Designing a nanobody against the chemotaxis protein CheX

Our target is the chemotaxis protein CheX from an unclassified Ammoniphilus, possibly just one domain of it: MDEKIAPIIEGTLESISTIIPLPVSFQSPTWFKAPVHQKELGVLVSLTGDLHIRFILDGKMDTLCKLGESMFGMQLDNQMLESFAGELGNMIVGNLSTYLAGRGYVIDITPPTVMVGETKLYGFDQAVSIPFEMETIGQLNMVIIIDKD

Our starting binder is a nanobody, numbered sequentially along its chain: QVQLVESGGGSVQAGGSLRLSCVASGDTFIMYIAGWFRQAPGKEREGVAALFVGTGATYYADSVKGRFTVSLDNAKNTVYLQMNSLKPEDTALYYCAALRLRLSPGEPPRSHRYWGQGTQVTVSA

This is the structural model for those sequences.
């Protein structure tokens, strides 16, 4: 068991609650093995340096569209929706990375990578899935991938 | 207290331009998103333009694309909306909005959306 993961999970939940301006309900974290099966739209953001962690924000386009409309008061077309998803992932992981840097970790954050369409991602042993619900909006899923290095 | 104060509204003929300003003041905040909404009489409030503060990415409603530009002046803590080629259907009360992280002693930080009081834009034919 990697004792470093519990603070990362807790920090991720806190970051999601801080960044998303709506009430958020979390389901229990669930461990699983490769692959990550992303359904429609996903955002990959990584931490590198002292920590090697990949974060995937995964969800239906409809859910992200509803969230964006709630936040911006306008309908997002597909290009804006993909950009919004990337920014959302970046804000969540960026907020977490600032917290970790304050605790002495020397880390960098990668730019967000937006993945469109059904995708399977391999190349890891274990990951944690943390689904979260925003009432009237829908569910998104945060996947945390722990790299061996 | 956090305040958003709009200015720059007024009356203009179709084809004209106006520049709206929104000054943010109050306690220390981390601003994530700034933007503009509008509400015409008898209609629901709609988003017009938004800006992600960290990256500078901008979003526009289809009805204003190519005509309106949102921008941020960090030094003055001011968000602008440059409105060109104005049309009568742009007539509305325009609101500044911001998504900010409120830092209050003894409370967990949480993002909130803050609104200004609005500034009227009237475009005559």
């Amino acid at each position: 068991m990697d004792e470093k993961i519990a603070p990362i999970i807790e920090g991720t939940l806190e970051s999601i609650s801080t960044i998303i301006p709506l009430p958020v309900s979390f389901q229990s974290p669930t461990w699983f093995k490769a692959p990550v099966h992303q359904k429609e739209l996903g955002v990959l953001v990584s931490l590198t340096g002292d920590l090697h962690i990949r974060f995937i924000l995964d969800g239906k386009m409809d859910t992200l569209c509803k969230l964006g409309e709630s936040m911006f008061g306008m309908q997002l077309d597909n290009q804006m929706l993909e950009s919004f998803a990337g920014e959302l992932g970046n804000m969540i992981v960026g907020n977490l990375s600032t917290y970790l840097a304050g605790r002495g970790y020397v880390i960098d954050i990668t730019p967000p990578t937006v993945m469109v369409g059904e995708t399977k991602l391999y190349g890891f042993d274990q990951a944690v899935s943390i689904p979260f619900e925003m009432e009237t909006i829908g569910q998104l899923n945060m996947v945390i991938i722990i790299d061996k290095d | 207290q956090v305040q958003l104060v709009e200015s720059g509204g007024g009356s203009v003929q179709a084809g004209g331009s106006l520049r709206l300003s929104c000054v943010a003041s109050g306690d220390t905040f981390i601003m994530y998103i700034a933007g503009w909404f509008r509400q015409a009489p008898g209609k629901e409030r709609e988003g017009v333009a938004a800006l992600f503060v960290g990256t500078g990415a901008t979003y526009y409603a289809d009805s204003v694309k190519g005509r309106f530009t949102v921008s941020l002046d960090n030094a003055k803590n001011t968000v602008y909306l440059q409105m060109n080629s104005l049309k009568p259907e742009d007539t509305a009360l325009y609101y500044c909005a911001a998504l900010r992280l409120r830092l209050s002693p003894g409370e967990p930080p949480r993002s909130h959306r803050y609104w200004g009081q609005g500034t009227q834009v009237t475009v005559s034919a």

Every structure and binding effect we discuss is calculated, and none is measured.

We begin with A57E+L99I. In the binder's CDR2, A57 has no steady contact with the target, while L99 in CDR3 just grazes the target's M71. This candidate is computed to be strongly unfavorable. It yields no reliable model of the complex, so we cannot tell whether the new charge or the altered branching is responsible.

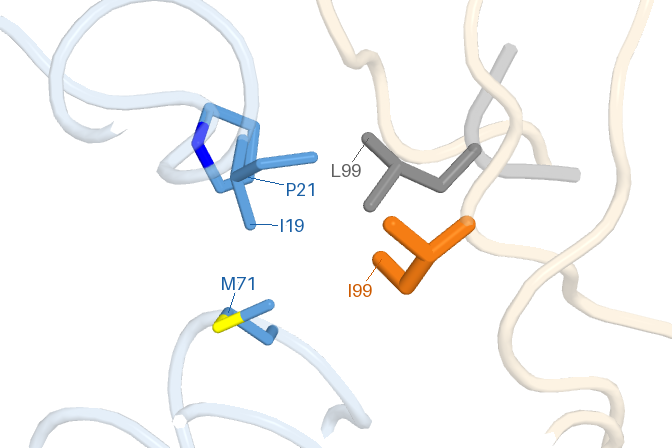
L99I is shown with the target's I19, P21 and M71, with the old side chain in gray, the new one in orange and target residues in blue. The close-ups each come from a single predicted structure, whose polar contacts are dashed; the text follows the consensus of the predictions, so the two can differ.

Returning to the starting design, we take T55S+A57H, both in CDR2. T55 rests against the target's E87, and A57 has no regular partner. The calculation disfavors the pair. Again the placement is uncertain, leaving us unable to separate the loss of threonine's methyl group from the addition of a histidine ring.

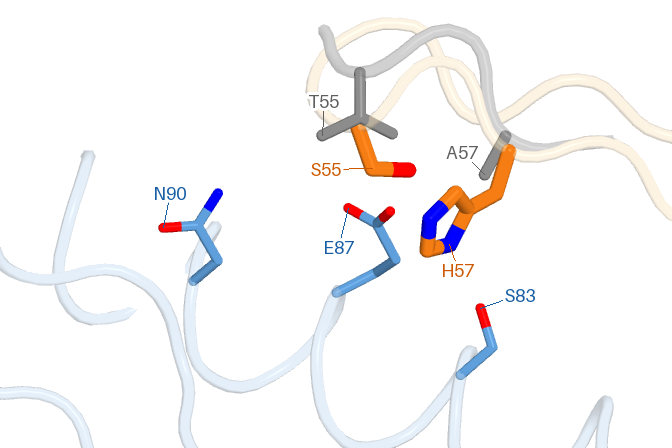
T55S+A57H is laid onto the earlier design's pose, with the target's S83, E87 and N90.

Now consider F52K, where a CDR2 phenylalanine lies against the target's F84 and E87. The result is a far poorer predicted binder, with no dependable pose. Lysine might seem a natural partner for a glutamate, but the likely lesson is that this spot needs nonpolar bulk, and that burying a charge beside the target's F84 is costly.

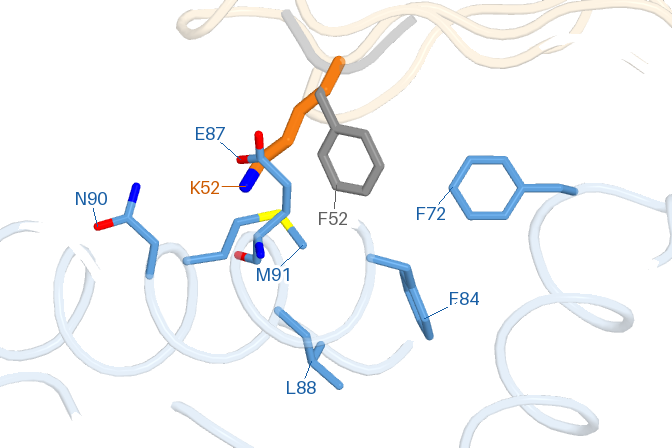
F52K is laid onto the earlier design's pose, with target residues including F72, F84, E87 and M91.

L101H replaces a CDR3 leucine that only brushes the target's T18. It is expected to hurt badly, and the model finds no convincing placement. So slight a contact does not explain the loss, though the leucine may help shape its own loop.

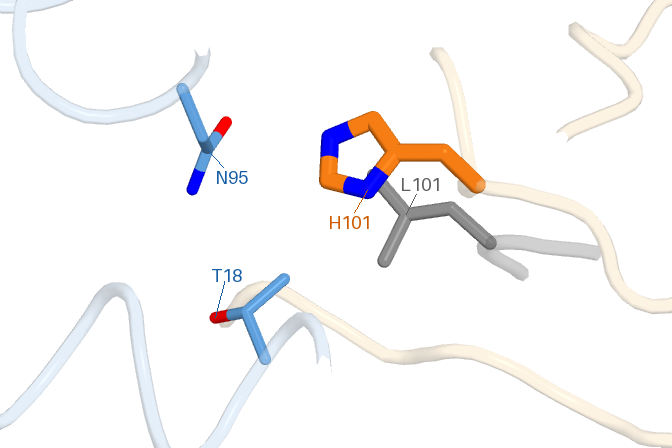
L101H is laid onto the earlier design's pose, with the target's T18 and N95.

Further along CDR3 comes S111V. The serine hydrogen-bonds to the backbone of the target's T18 through both its own backbone and its side chain. This replacement is computed to be favorable, and it becomes the running best. Valine keeps the backbone bond and adds nonpolar contact with the target's I19. Elsewhere, the binder's R110 gains contact and a hydrogen bond with the target's P21, and its T55 reaches the target's P112. Covering the greasy I19 is probably worth more than the lost hydroxyl bond.

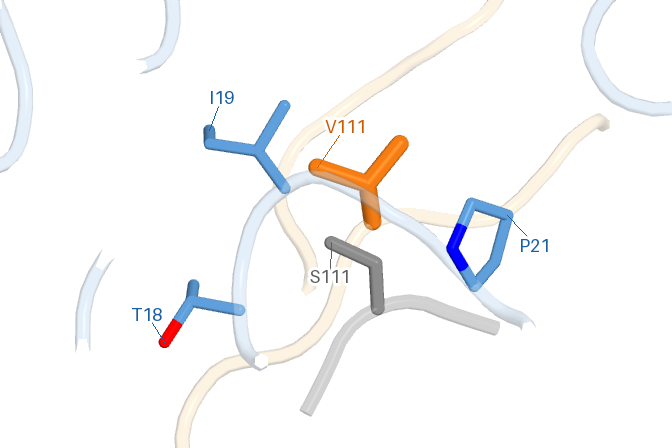
S111V is shown with the target's T18, I19 and P21.

With V111 in place, we move to CDR1 for I33W+G35W. I33 sits against the target's F72 and F84, and G35 hardly reaches F72. The candidate is inferior by the score. Both tryptophans meet the target's M71 and F72, and W33 also touches F84 and M91. But the pose shifts, and the binder's framework residue F37 loses the target's G73 and M74. The added bulk seems to displace contacts that were already useful.

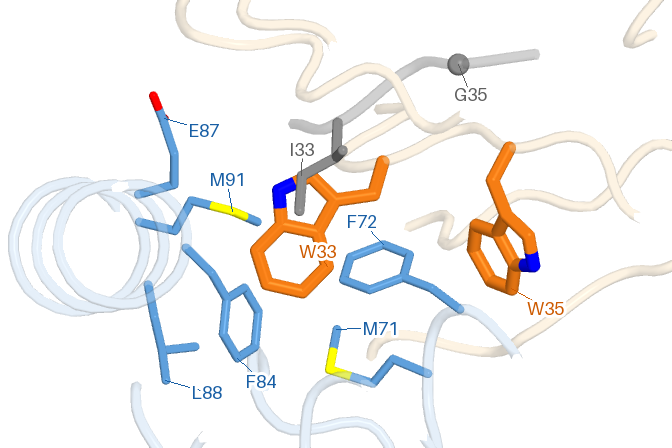
I33W+G35W is shown with target residues including M71, F72, F84 and M91.

R113W changes a CDR3 arginine that leans on the target's F72. The calculation disfavors it. The tryptophan contacts the target's M71 instead, and the binder shifts. Some new contacts form, but its I33 leaves the target's F84 and its F37 leaves G73 and M74. A broad, rigid ring is probably hard to accommodate here.

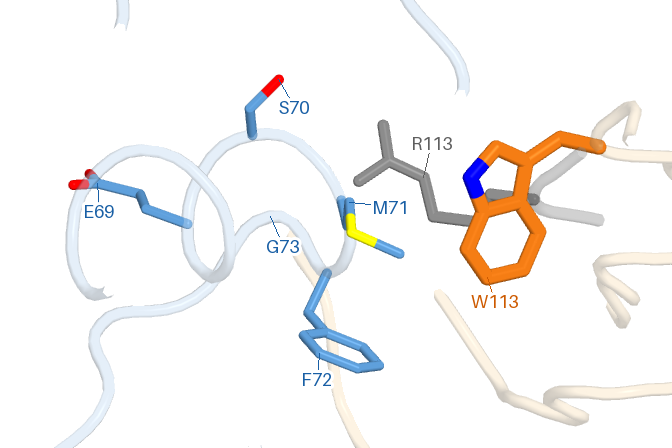
R113W is shown with the target's E69, S70, M71, F72 and G73.

Next is Y32V+R113H. The CDR1 tyrosine spans the target's I19 and M91, while the arginine adjoins the target's F72. Together they are expected to hurt considerably. H113 stays on F72 and hydrogen-bonds to its backbone. V32 touches the target's E87 and M91 but no longer I19, and the binder's I33 loses the target's F84. Uncovering I19 is a plausible cost, although either replacement could be responsible.

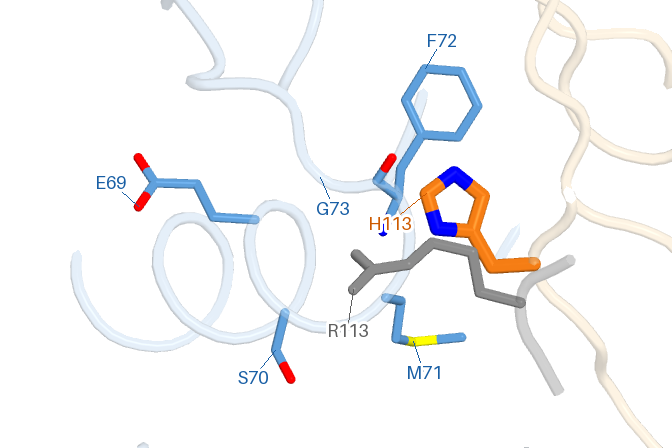
R113H is shown with the target's E69, S70, M71, F72 and G73.

In P105S+V111S, both positions belong to CDR3. The proline makes no lasting target contact, and the valine touches the target's I19 and bonds to the backbone of T18. This is a much poorer predicted binder. S111 still reaches I19 and even hydrogen-bonds to its backbone, but the binder's R110 lets go of the target's P21. That fits a preference for valine at 111, though removing the proline may also loosen the loop.

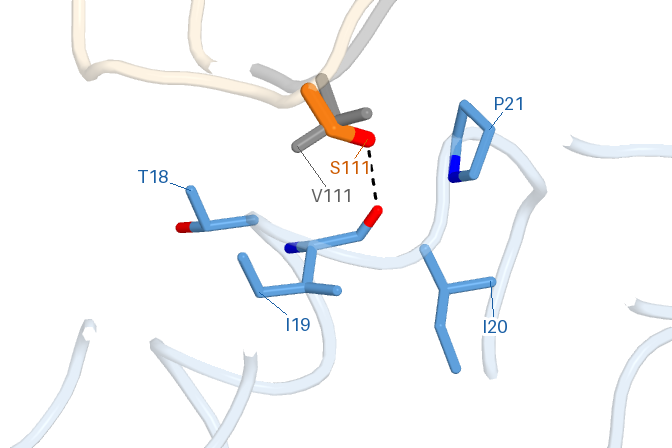
V111S is shown with the target's T18, I19, I20 and P21.

Back in CDR2, we have A50D+T55Y. A50 touches the target's M74, and T55 hydrogen-bonds to the target's E87 and contacts P112. The pair is strongly disfavored by the calculation. Y55 spreads across the target's S83, G86, P112 and V114 and keeps a backbone bond to E87, while D50 lies against the target's M74 and M80. A carboxylate between methionines is the likelier problem, but the tyrosine's own effect is unknown.

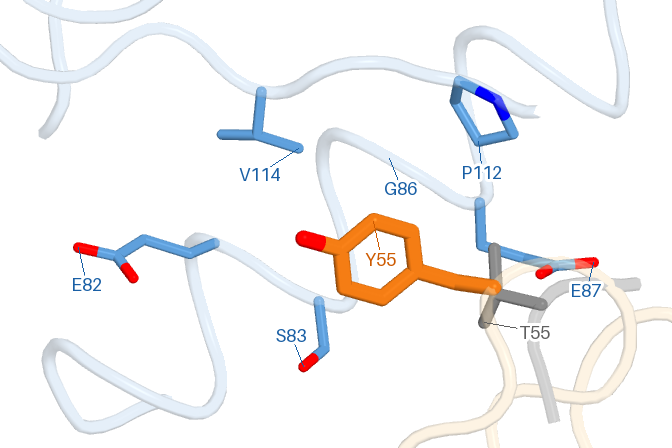
T55Y is shown with target residues including S83, G86, E87, P112 and V114.

F52I+T55S acts on the same loop. F52 now covers the target's M80, S83, F84 and E87, and T55 engages E87 and P112. By the score, this candidate is about level with the running best, which we keep. I52 reaches the same residues as the phenylalanine, whereas S55 only skims the target's S83 and E87. Set beside the lysine result, this suggests that position 52 needs to be hydrophobic but not necessarily aromatic.

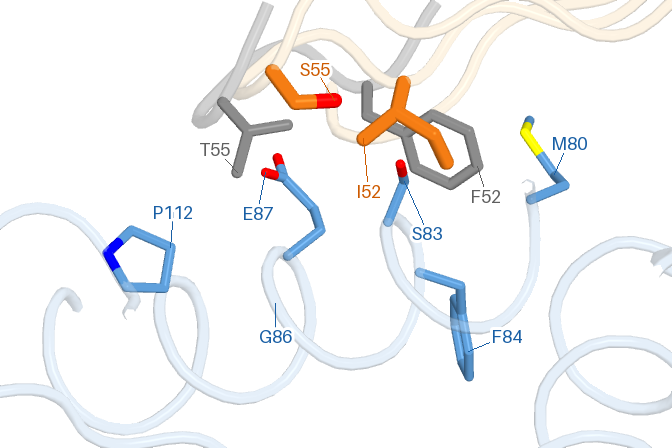
F52I+T55S is shown with the target's M80, S83, F84, G86, E87 and P112.

Then we come to T55L+H112Q. The threonine has its hydrogen bonds to the target's E87 and its contact with P112, while the binder's H112, in CDR3, has no steady target partner. The combination is expected to help, and both replacements enter the running best. L55 keeps the backbone bond to E87 and lies across the target's S83, G86, E87 and P112, although the binder's R110 loses the target's P21. Leucine may fill the space that the target's small G86 leaves open. Q112 makes no regular contact, but an indirect contribution remains possible.

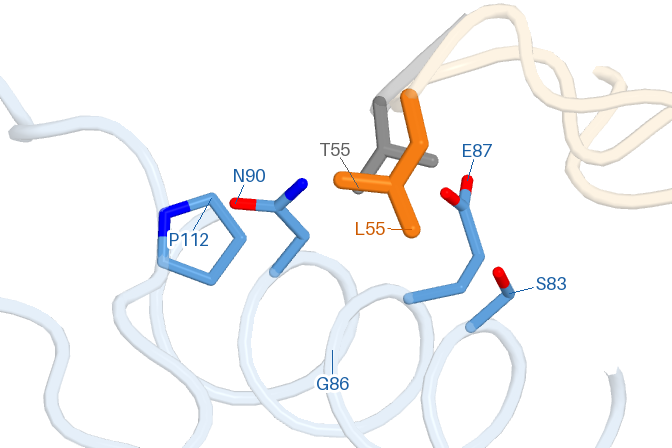
T55L is shown with the target's S83, G86, E87, N90 and P112.

From that design we make Y59M+L101Y. In CDR2, Y59 contacts the target's Q79, M80 and S83, hydrogen-bonding to S83 and the backbone of Q79. In CDR3, L101 lightly touches the target's T18 and N95. The change is computed to be highly unfavorable, and no trustworthy pose emerges. Methionine lacks the tyrosine's ring and hydroxyl, but another ring at 101 could equally be the trouble.

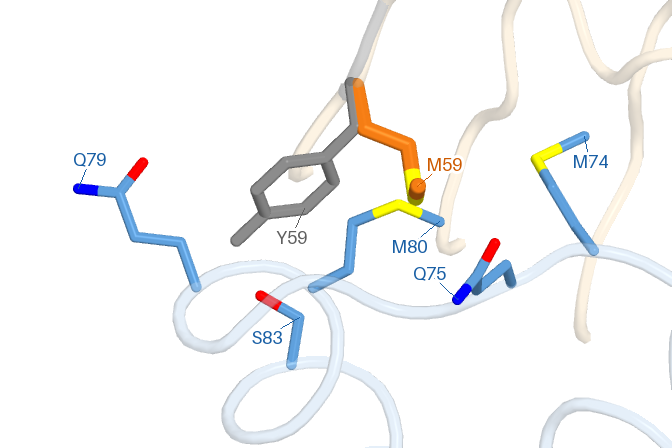
Y59M is laid onto the earlier design's pose, with target residues including Q79, M80 and S83.

Y32L+A97R pairs the tyrosine over the target's I19 and M91 with a CDR3 alanine that scarcely meets the target's F72. This one is far inferior by the score. R97 contacts F72 and hydrogen-bonds to the target's backbone at M71 and F72. However, L32 retains only M91, and the binder's I33 and L55 lose contacts along the target's F84 to E87 stretch. As with valine at 32, I19 is left behind, though crowding by the arginine may matter too.

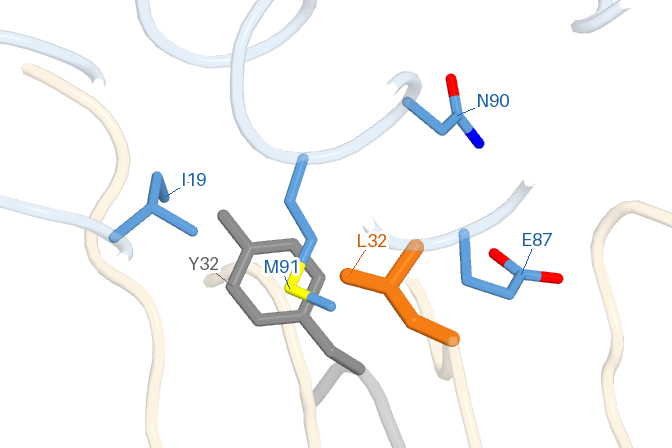
Y32L is shown with the target's I19, E87, N90 and M91.

Staying in CDR3, consider R100I+P109E. R100 has no persistent target contact, and P109 rests on the target's T18. We get a better predicted binder, and carry both replacements into the running best. I100 still has no steady partner and E109 only grazes T18, but the binder's L101 now settles against that residue. The contacts explain little here, and a change in the loop's shape or charge is only a guess.

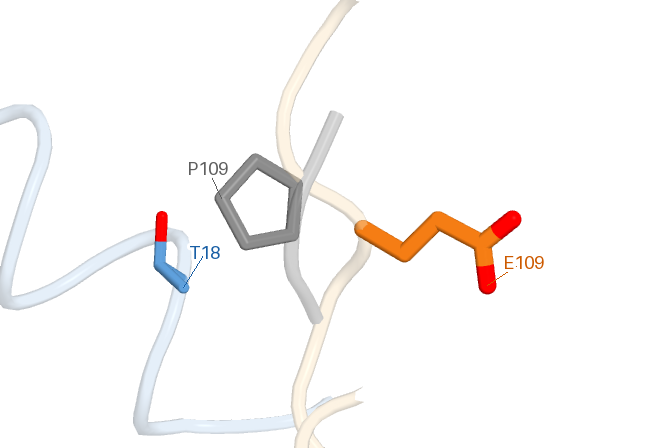
P109E is shown with the target's T18.

Now take A50I+L55G in CDR2. The alanine meets the target's M74, and the leucine covers the target's S83, G86, E87 and P112. The calculation finds this unfavorable. I50 adds contact with the target's F72, while G55 keeps only the backbone bond to E87. Losing the leucine's coverage is a reasonable explanation, but the isoleucine might also be too large.

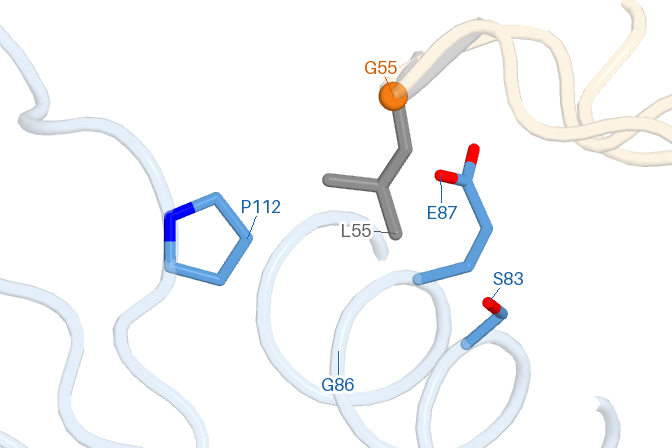
L55G is shown with the target's S83, G86, E87 and P112.

R113I revisits the CDR3 arginine, which now both touches the target's F72 and hydrogen-bonds to its backbone. It is expected neither to help nor to hurt appreciably, so the arginine stays. Isoleucine keeps the contact and gives up the bond. Together with the tryptophan result, this suggests that fitting against F72 matters more here than charge.

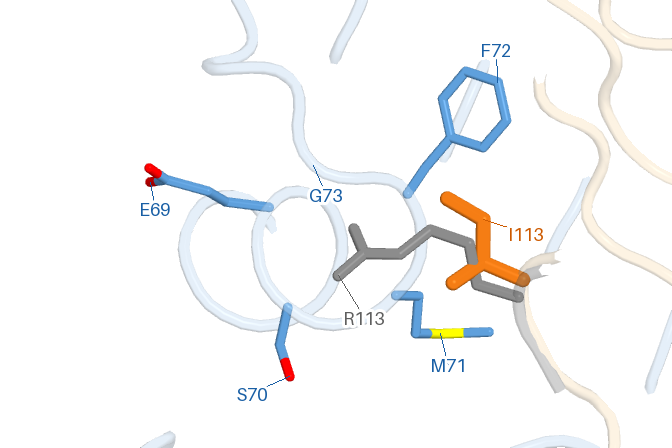
R113I is shown with the target's E69, S70, M71, F72 and G73.

With I33Y+A57H, we replace the CDR1 isoleucine on the target's F72 and F84, and the CDR2 alanine at the fringe of the target's S83. The candidate is a poorer predicted binder. H57 touches and hydrogen-bonds to S83, but the binder's L55 loses that residue, and Y33 keeps F72 without F84. A larger ring may suit 33 poorly, although histidine at 57 also appeared in an earlier disfavored pair.

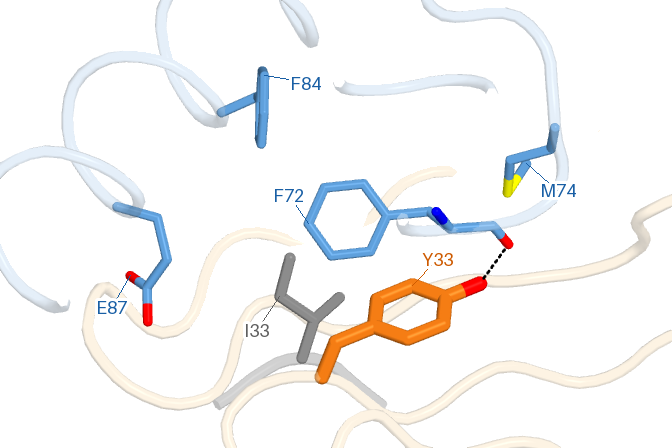
I33Y is shown with the target's F72, M74, F84 and E87.

The best design overall therefore carries T55L+R100I+P109E+S111V+H112Q. It is far superior to the start by the score, and its interface is modelled with confidence.

Here is its sequence: QVQLVESGGGSVQAGGSLRLSCVASGDTFIMYIAGWFRQAPGKEREGVAALFVGLGATYYADSVKGRFTVSLDNAKNTVYLQMNSLKPEDTALYYCAALILRLSPGEPERVQRYWGQGTQVTVSA

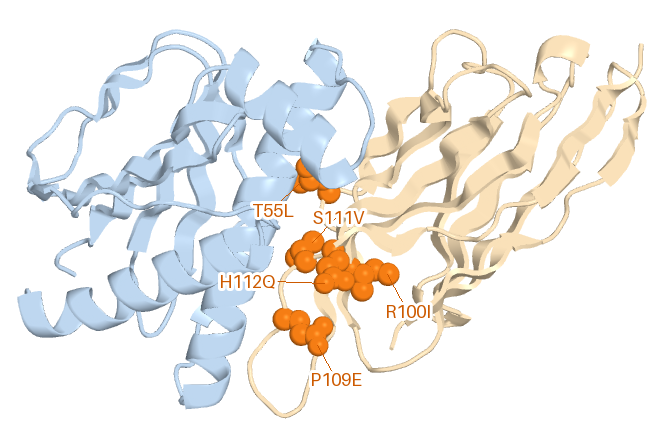
The whole final complex is shown with the target in pale blue, the binder in pale orange and the side chains that differ from the start as orange spheres.

So what does CheX want from a binder? The predictions favor well-fitted nonpolar side chains, supported by backbone hydrogen bonds. The target's M71, F72, M74, M80 and F84 are covered collectively by the binder's I33, F37, A50, F52, Y59 and L99. Position 52 favors a hydrophobic residue, with phenylalanine or apparently isoleucine serving, and 113 accepts arginine or isoleucine against the target's F72.

At the target's S17 to L22 stretch, the predictions favor valine at the binder's 111, bonded to the backbone of T18 and covering I19. The binder's Y32 bridges the target's I19 and M91, its L101 rests on T18, and its R110 bonds to the target backbone. At the target's E87, the binder's G54 and L55 supply backbone bonds, and the leucine extends to the target's P112, though it was only tried alongside another replacement.

The clearest things to avoid, each computed to be unfavorable alone, are lysine at the binder's 52, histidine at 101 and tryptophan at 113. Paired replacements argue more tentatively against shrinking 32, putting large rings at 33 or 35, placing a charge at 50 or 97, and removing the side chain at 55. In these predictions, a new contact is often a poor trade when established ones are lost with it.